# Mutating a minibinder against an acyl-CoA transferase

The target is an acyl-CoA transferase from Alphaproteobacteria.

Target sequence: MSKRLDVLTAVRALVKAALPAADVFGLEPGDEAPARISPGGRVVIRTGDMVETDVDLSPVFYWYDHRIPLEFTAPSEEALDAMFVAIGTAVDADRTLGGLCEWIEPTGPMTEDLHVAGGSSPRGGDTAIVASYGTPNPLT

Starting binder sequence: SEDEEAEAAARQIRRLLRKLERMIDENNPDAAPLLDFIERLYRDYRERHRHYRDFDENVREFDAAIERARRRLAQ

Folding the sequences together gives this model.
């Protein structure tokens, strides 16, 4: 398995542990979110993008910041906020993904606040985990 | 080897210091927790690798970079 896939799998595990009442989707074929949202909310994990940040030369080793989007849906603004707080707390508690990464950090949340929806509508929001790690080869 | 471990530890601290500078440039609130993490790695480096041939040079470099970051965060 590639380092990239190992990191994505570890992020999924961190999210599932932080949000045990949420439905967690993404990263798997046929892993599609149902239309109905459970009371604990939903998180969809995307593969995201990697940016090379450094290269060691003896031996050759490539370092990346890998931005892993997390897309949230919750039944209320309060539930959405609680989900963000839980993720932030989980990152604070494990800044290395159990030693898999050099460092991880959350991004500030972005929400869909451009229109005034009725009070009972689900709320959406996005954040990401940025994981810093390295590999001896970009594709491994 | 012990030298390879010291070199890897120093490279790690440098990479994270560069990341910290970018975070400070971007006003990223995780800059302070990252500095705390770097300081823990640096303390471990000083404890484990004091006999490494480049130790004194690296300590001067890391002390300067950490002090610079503290000043920027205090602004």
């Amino acid at each position: 398995m590639s380092k990239r896939l190992d990191v994505l799998t570890a992020v999924r595990a961190l999210v599932k542990a932080a949000l045990p009442a949420a439905d967690v989707f993404g990263l798997e074929p046929g892993d599609e979110a149902p239309a109905r949202i459970s009371p604990g909310g939903r998180v969809v994990i995307r593969t995201g993008d990697m940016v090379e940040t450094d290269v060691d030369l003896s031996p050759v080793f490539y370092w990346y910041d890998h931005r892993i989007p997390l897309e949230f849906t919750a039944p209320s603004e309060e539930a959405l906020d609680a989900m963000f707080v839980a993720i932030g707390t989980a990152v604070d508690a494990d800044r290395t993904l159990g030693g898999l990464c050099e460092w991880i950090e959350p991004t500030g949340p972005m929400t869909e606040d451009l229109h005034v929806a009725g009070g009972s509508s689900p709320r959406g929001g996005d954040t990401a985990i940025v994981a810093s790690y390295g590999t001896p080869n970009p594709l491994t | 080897s012990e030298d390879e471990e010291a070199e890897a530890a120093a490279r790690q601290i440098r990479r994270l210091l560069r990341k910290l500078e970018r975070m400070i440039d971007e006003n990223n609130p995780d800059a302070a927790p990252l500095l705390d993490f770097i300081e823990r790695l640096y303390r471990d480096y000083r404890e484990r690798h004091r006999h490494y041939r480049d130790f004194d040079e690296n300590v001067r470099e890391f002390d300067a970079a950490i002090e610079r970051a503290r000043r920027r965060l205090a602004q």

Every effect described here rests on a computed assessment of a predicted interface, so neither the structures nor the outcomes are measurements.

## Design 1: R50P

With R50P, predicted binding is essentially unchanged from the starting binder, which serves as the first reference. Binder position 50 lies in a loop, where neither arginine nor proline makes lasting contact with the target. That probably explains why it can lose a charge and gain a rigid ring. The mutation is not carried forward.

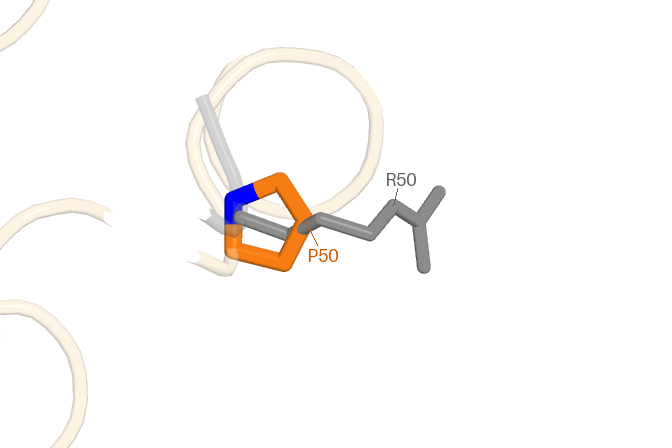
R50P, with no target residue near enough to draw; close-ups show old side chains in gray, new ones in orange and target residues in blue. In every panel, a dashed line is a polar contact in that particular model; the discussion ignores those that don't recur across predictions.

## Design 2: Q12R/K19F/L34F

Q12R/K19F/L34F is predicted to be very harmful and is discarded. In the reference, Lys19 on the binder's first helix forms salt bridges with target Asp65 and Glu105, while binder Gln12 and Leu34 rest against target Glu102 and Trp103, respectively. The mutant cannot be placed reliably, so its contacts are unknown. Removing a positive charge from between two carboxylates is one plausible cause.

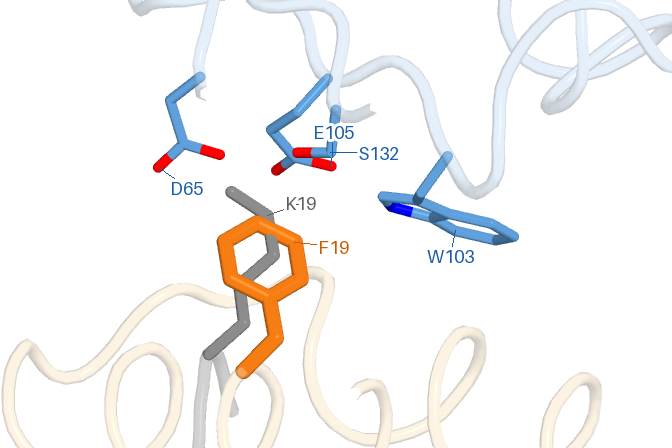
K19F with target Asp65, Trp103, Glu105 and Ser132.

## Design 3: R11N/R15M/R18Q

With R11N/R15M/R18Q, predicted affinity decreases sharply, and the reference stands. These first-helix arginines form salt bridges with the target's acidic strands: Arg11 with Asp56, Arg15 with Asp56 and Glu102, and Arg18 with Asp54. Their neutral replacements still reach the target, Gln18 only faintly, but cannot pair charges. Contact alone appears insufficient on this surface.

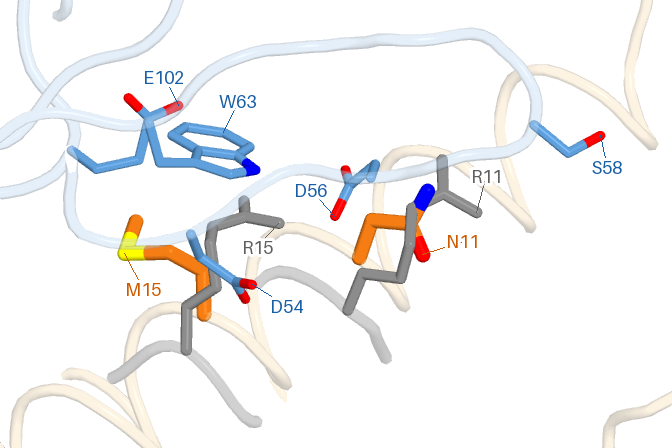
R15M and R11N with target Asp54, Asp56, Trp63 and Glu102.

## Design 4: Q12A

Q12A is predicted to be harmless, but offers no clear gain and is not kept. Binder Gln12 lies against target Glu102, which the shorter alanine only grazes. The glutamine therefore seems to contribute little, despite sitting in the interface.

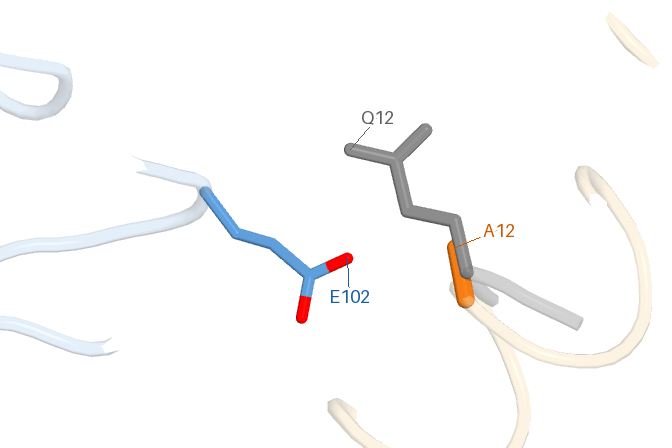
Q12A beside target Glu102.

## Design 5: Q12N/R18N/N28D

Q12N/R18N/N28D is predicted to destabilize the complex greatly and is dropped. No dependable binding arrangement emerges. The binder loses Arg18, the partner of target Asp54, and gains a negative charge at loop position 28, which lightly brushes target Glu105 in the reference. Either change could weaken attraction to an acidic site.

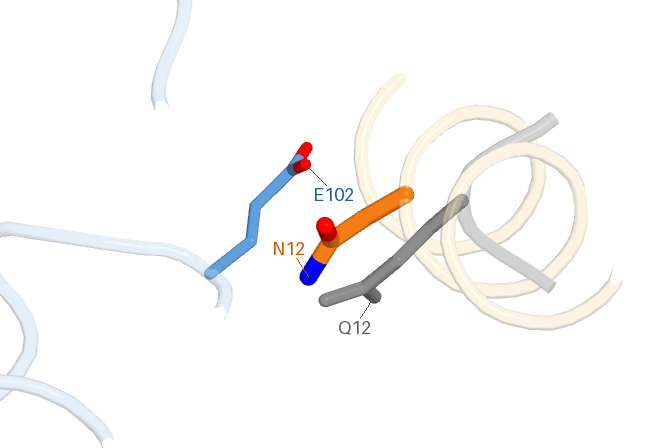
Q12N beside target Glu102.

## Design 6: Q12M/R15L/D30N

For Q12M/R15L/D30N, the predicted effect is negative, so the reference stays. Binder Met12 keeps the contact with target Glu102, although binder Leu16 loses it. Leu15 still meets target Trp63 but lacks the arginine's salt bridges. On the second helix, Asn30 trades a salt bridge with target Arg95 for contact with target Glu105 and a hydrogen bond to the backbone of target Pro106. The combined result cannot separate these changes.

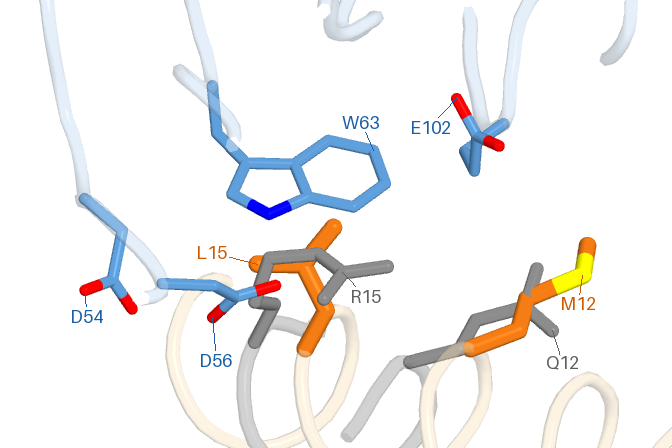
R15L and Q12M with target Asp54, Asp56, Trp63 and Glu102.

## Design 7: Q12N/N28Y/L34F

Q12N/N28Y/L34F strongly reduces predicted binding and is set aside. Binder Tyr28 and Phe34 lie against target Glu105 and Trp103, respectively, while Asn12 hardly reaches target Glu102. The unmutated binder Arg11 and Arg15 both lose their salt bridges to target Asp56. Added bulk may disturb charge pairing elsewhere, even when the new rings find partners.

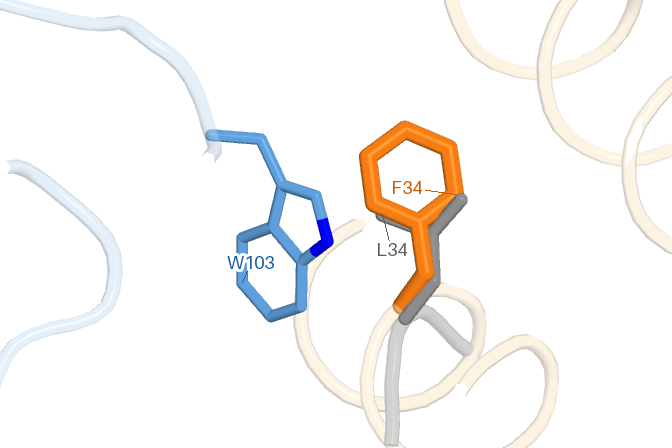
L34F beside target Trp103.

## Design 8: M23H/P29S/F37H

With M23H/P29S/F37H, predicted affinity increases greatly, and this design becomes the reference. On the first helix, His23 preserves methionine's contact with target Glu105 and adds a hydrogen bond to it, while binder Lys19 loses its salt bridge to that glutamate. On the second helix, His37 keeps phenylalanine's contact with target Trp103 but not with target Thr96. Ser29, in the binder's loop, has no persistent target contact, like the proline it replaces.

Histidine offers a flat ring that can also form hydrogen bonds, which may suit this mix of aromatic and acidic groups. None of the three mutations can be credited individually.

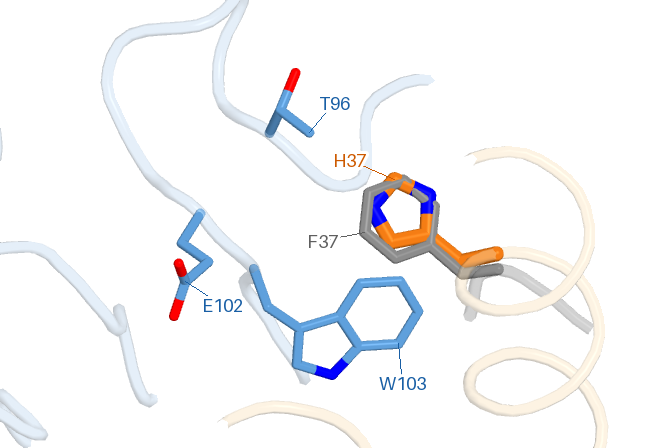
F37H with target Thr96, Glu102 and Trp103.

## Design 9: R15W/L16Y/R22P

R15W/L16Y/R22P has a strongly negative predicted effect and is not retained. The binder's placement becomes uncertain. Tryptophan cannot reproduce the salt bridges of Arg15, and tyrosine adds bulk where Leu16 meets target Glu102. Binder Arg22 has no regular partner in the current reference, but proline lacks a backbone amide hydrogen and could disrupt the helix.

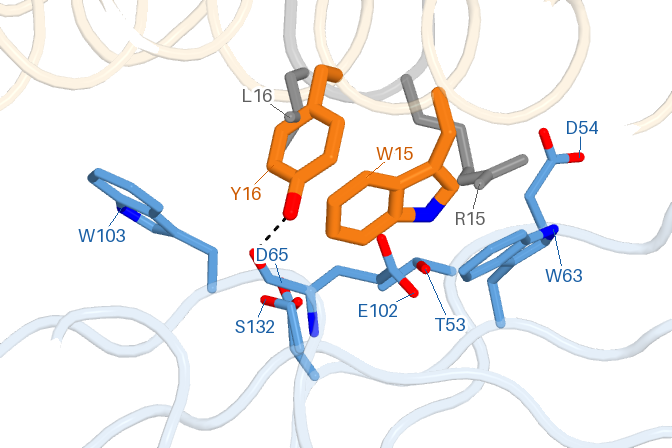
R15W and L16Y with target Asp54, Trp63, Glu102 and Trp103.

## Design 10: R15A/L34F/H37Q

After R15A/L34F/H37Q, predicted binding is much reduced, and the reference holds. Binder Phe34 and Gln37 still touch target Trp103, but Ala15 meets only target Glu102, without a salt bridge. The binder shifts, and its Arg11 switches from target Asp56 to Glu102. Arg15 may normally help hold the helix in position, though the other mutations could also drive the movement.

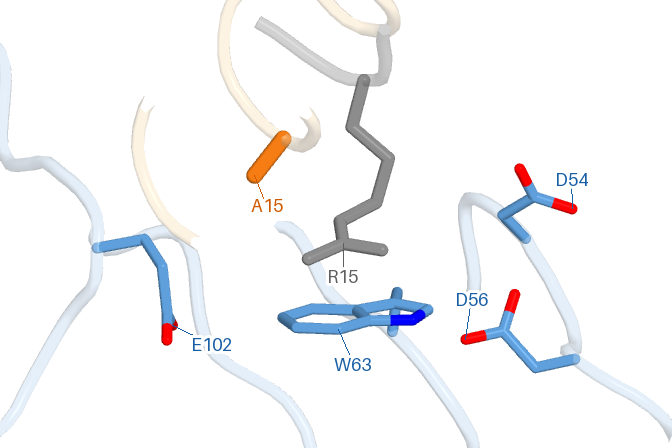
R15A with target Asp54, Asp56, Trp63 and Glu102.

## Design 11: Q12I/L16A/L34K

Q12I/L16A/L34K is predicted to be highly destabilizing and is discarded. Binder Ile12 now contacts target Trp63, Ala16 stays against target Glu102, and Lys34 adds a salt bridge to that glutamate while still touching target Trp103. However, binder Arg11 and Arg15 both lose their pairing with target Asp56. The new salt bridge apparently does not make up for the disruption.

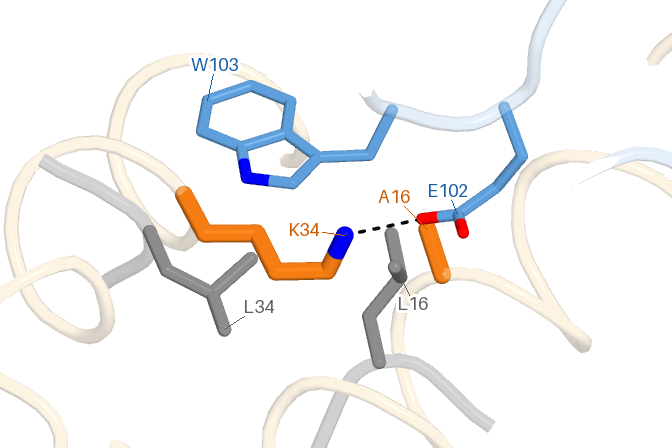
L34K and L16A with target Glu102 and Trp103.

## Design 12: R15V/L16R/R22D

With R15V/L16R/R22D, predicted affinity decreases steeply, leaving the reference in place. The modelled complex is too uncertain to supply contacts. An arginine at binder position 16 may be unable to stand in for Arg15, since neighboring helical residues point in different directions. Binder Asp22 also brings negative charge toward an acidic surface.

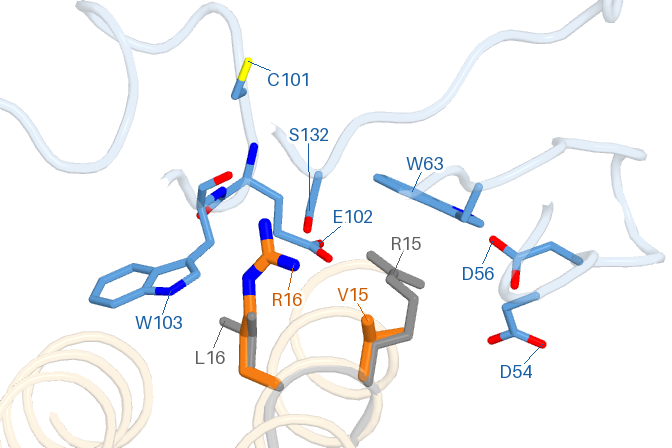
R15V and L16R, overlaid on the reference pose, with target Asp54, Asp56, Trp63, Glu102 and Trp103.

## Design 13: R18P/K19I/R22K

R18P/K19I/R22K is predicted to be severely harmful and is dropped. Again, no reliable placement is found. In the reference, binder Arg18 pairs with target Asp54, while Lys19 pairs with target Asp65, lies along target Trp103 and hydrogen-bonds to target Ser132. R22K conserves charge, but the other mutations remove it and put a proline inside the helix, both likely liabilities.

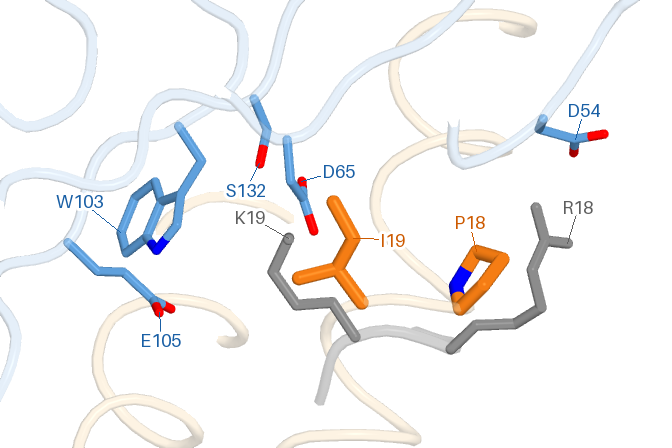
K19I and R18P with target Asp54, Asp65, Trp103 and Ser132.

## Design 14: L16F/H23M/H37F

L16F/H23M/H37F reduces predicted binding, so the histidines stay. Binder Phe16 reaches beyond target Glu102 to target Trp103 and Ser132, and binder Lys19 loses its contacts with those two, pairing with target Glu105 again. Phe37 still meets target Trp103, but Met23 cannot keep the histidine's hydrogen bond, and binder Arg15 loses target Asp56. Crowding by Phe16, removal of the histidines, or both could be responsible.

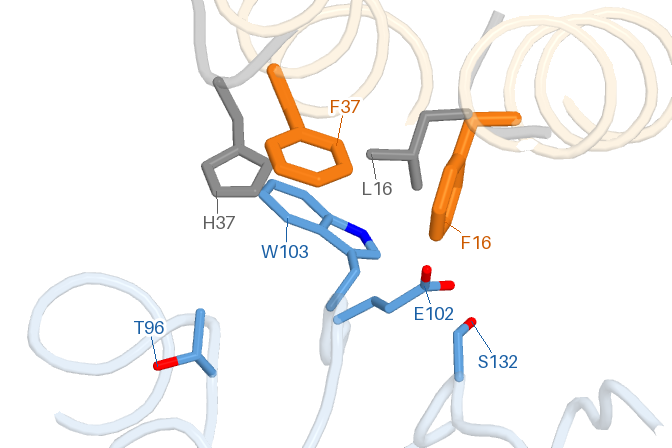
L16F and H37F with target Thr96, Glu102, Trp103 and Ser132.

## Design 15: D30F

D30F has a negative predicted effect and is not kept. Binder Asp30 has mixed surroundings: it forms a salt bridge with target Arg95 but sits near the like charge of target Glu105. Phenylalanine removes both interactions and leans on target Pro106. Although binder His37 gains a hydrogen bond to the backbone of target Glu102, a large nonpolar ring seems a poor exchange here.

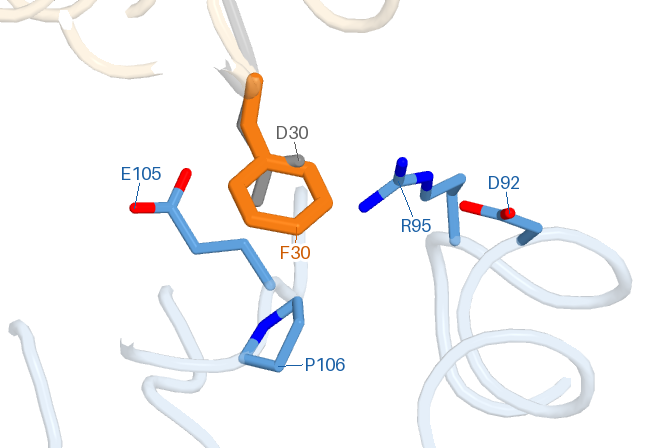
D30F with target Asp92, Arg95, Glu105 and Pro106.

## Design 16: R11Y/R18A/P33T

R11Y/R18A/P33T is predicted to destabilize the complex, and the reference remains. Binder Tyr11 and Ala18 have no consistent target partners, forfeiting the arginines' salt bridges to target Asp56 and Asp54. On the second helix, Pro33 rests on target Arg95, whereas threonine only skims target Asp92, Arg95 and Trp103. Each of these losses could contribute.

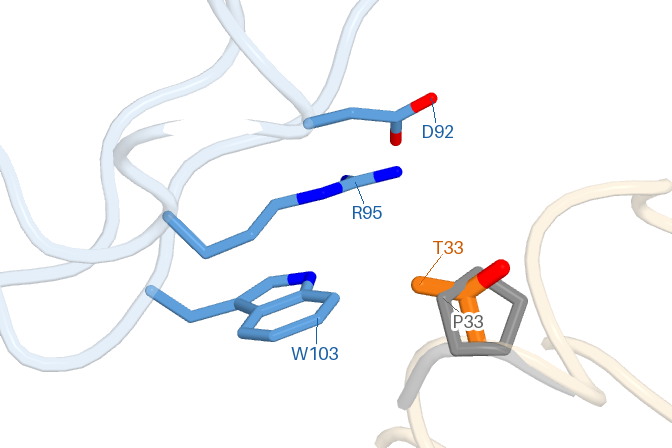
P33T with target Asp92, Arg95 and Trp103.

## Design 17: R11Y/R15Q/H23Y

With R11Y/R15Q/H23Y, predicted binding is greatly reduced, and the mutations are discarded. All three new side chains find partners. Tyr11 lies against target Asp56, Phe61 and Trp63, Gln15 hydrogen-bonds to target Asp54, and Tyr23 hydrogen-bonds to target Trp103 and Glu105. These neutral interactions appear unable to replace the salt bridges of binder Arg11 and Arg15.

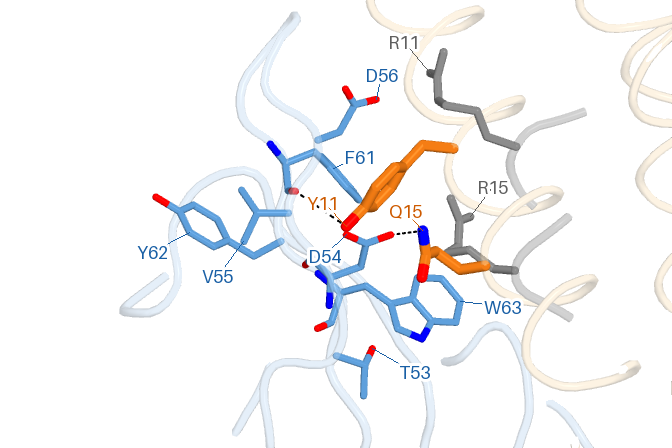
R15Q and R11Y with target Asp54, Asp56, Phe61 and Trp63.

## Design 18: R15T

R15T decreases predicted affinity, so the arginine is retained. Threonine keeps contact with target Trp63 but loses the salt bridges to target Asp56 and Glu102. Binder Arg18 picks up the aspartate and binder Gln12 hydrogen-bonds to the glutamate, perhaps cushioning the loss. This single mutation isolates the value of Arg15, which probably comes from combining reach with positive charge.

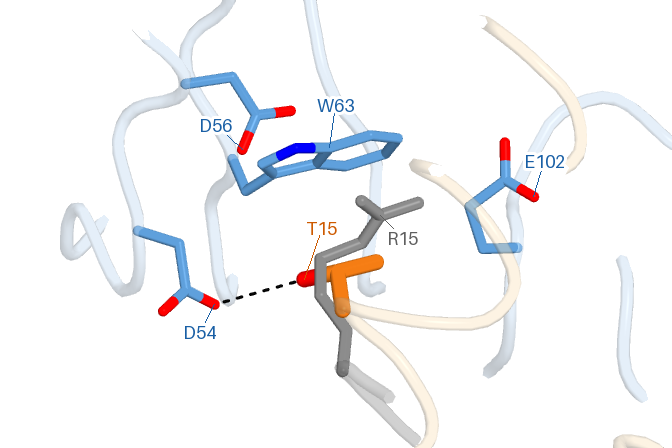
R15T with target Asp54, Asp56, Trp63 and Glu102.

## Design 19: D30N

D30N improves predicted binding and becomes part of the reference. Binder Asn30 gives up the salt bridge with target Arg95, but touches target Glu105 without charge repulsion and hydrogen-bonds to the backbone of target Pro106. Phenylalanine also removes the charge, so the benefit probably depends on asparagine's small, hydrogen-bonding amide. The same mutation appears in design 6, where the loss of binder Arg15 may mask its value.

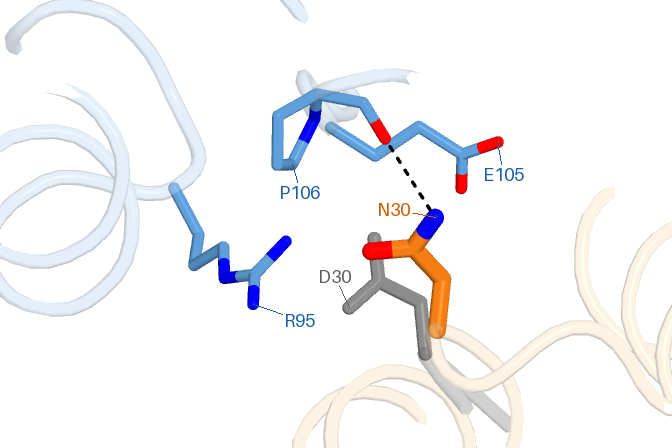
D30N with target Arg95, Glu105 and Pro106.

## The resulting binder: M23H/P29S/D30N/F37H

Design 19 is the best overall, with predicted binding greatly improved over the start and a confidently modelled interface.

Final binder sequence: SEDEEAEAAARQIRRLLRKLERHIDENNSNAAPLLDHIERLYRDYRERHRHYRDFDENVREFDAAIERARRRLAQ

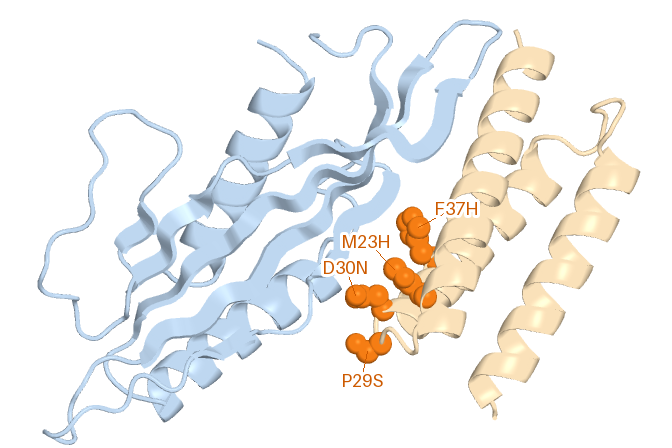
The final complex, with the target in pale blue, the binder in pale orange and the side chains that differ from the start as orange spheres.

## What this target wants from a binder

The predictions favor long, positively charged side chains along the first helix, facing the target's acidic strands. The clearest case is binder Arg15, which bridges target Asp56 and Glu102 while lying against target Trp63. Binder Arg11, Arg18 and Lys19 pair with target Asp56, Asp54 and Asp65, respectively, although their support comes only from combined mutations.

Near target Glu105, the predictions favor hydrogen-bonding side chains without negative charge: asparagine at binder position 30 and, less certainly, histidine at 23. Binder Leu34 and His37 cover target Trp103, and binder Leu16 meets target Glu102. Binder position 12 tolerates alanine, and position 50 tolerates proline.

The predictions argue against neutralizing the first helix's basic face or placing phenylalanine at position 30. Designs that put proline in that helix, add acidic residues near the interface, or replace binder Leu16 or Leu34 also fare poorly, though always alongside other mutations. Added contact is not expected to pay off when it costs the salt bridges to target Asp56.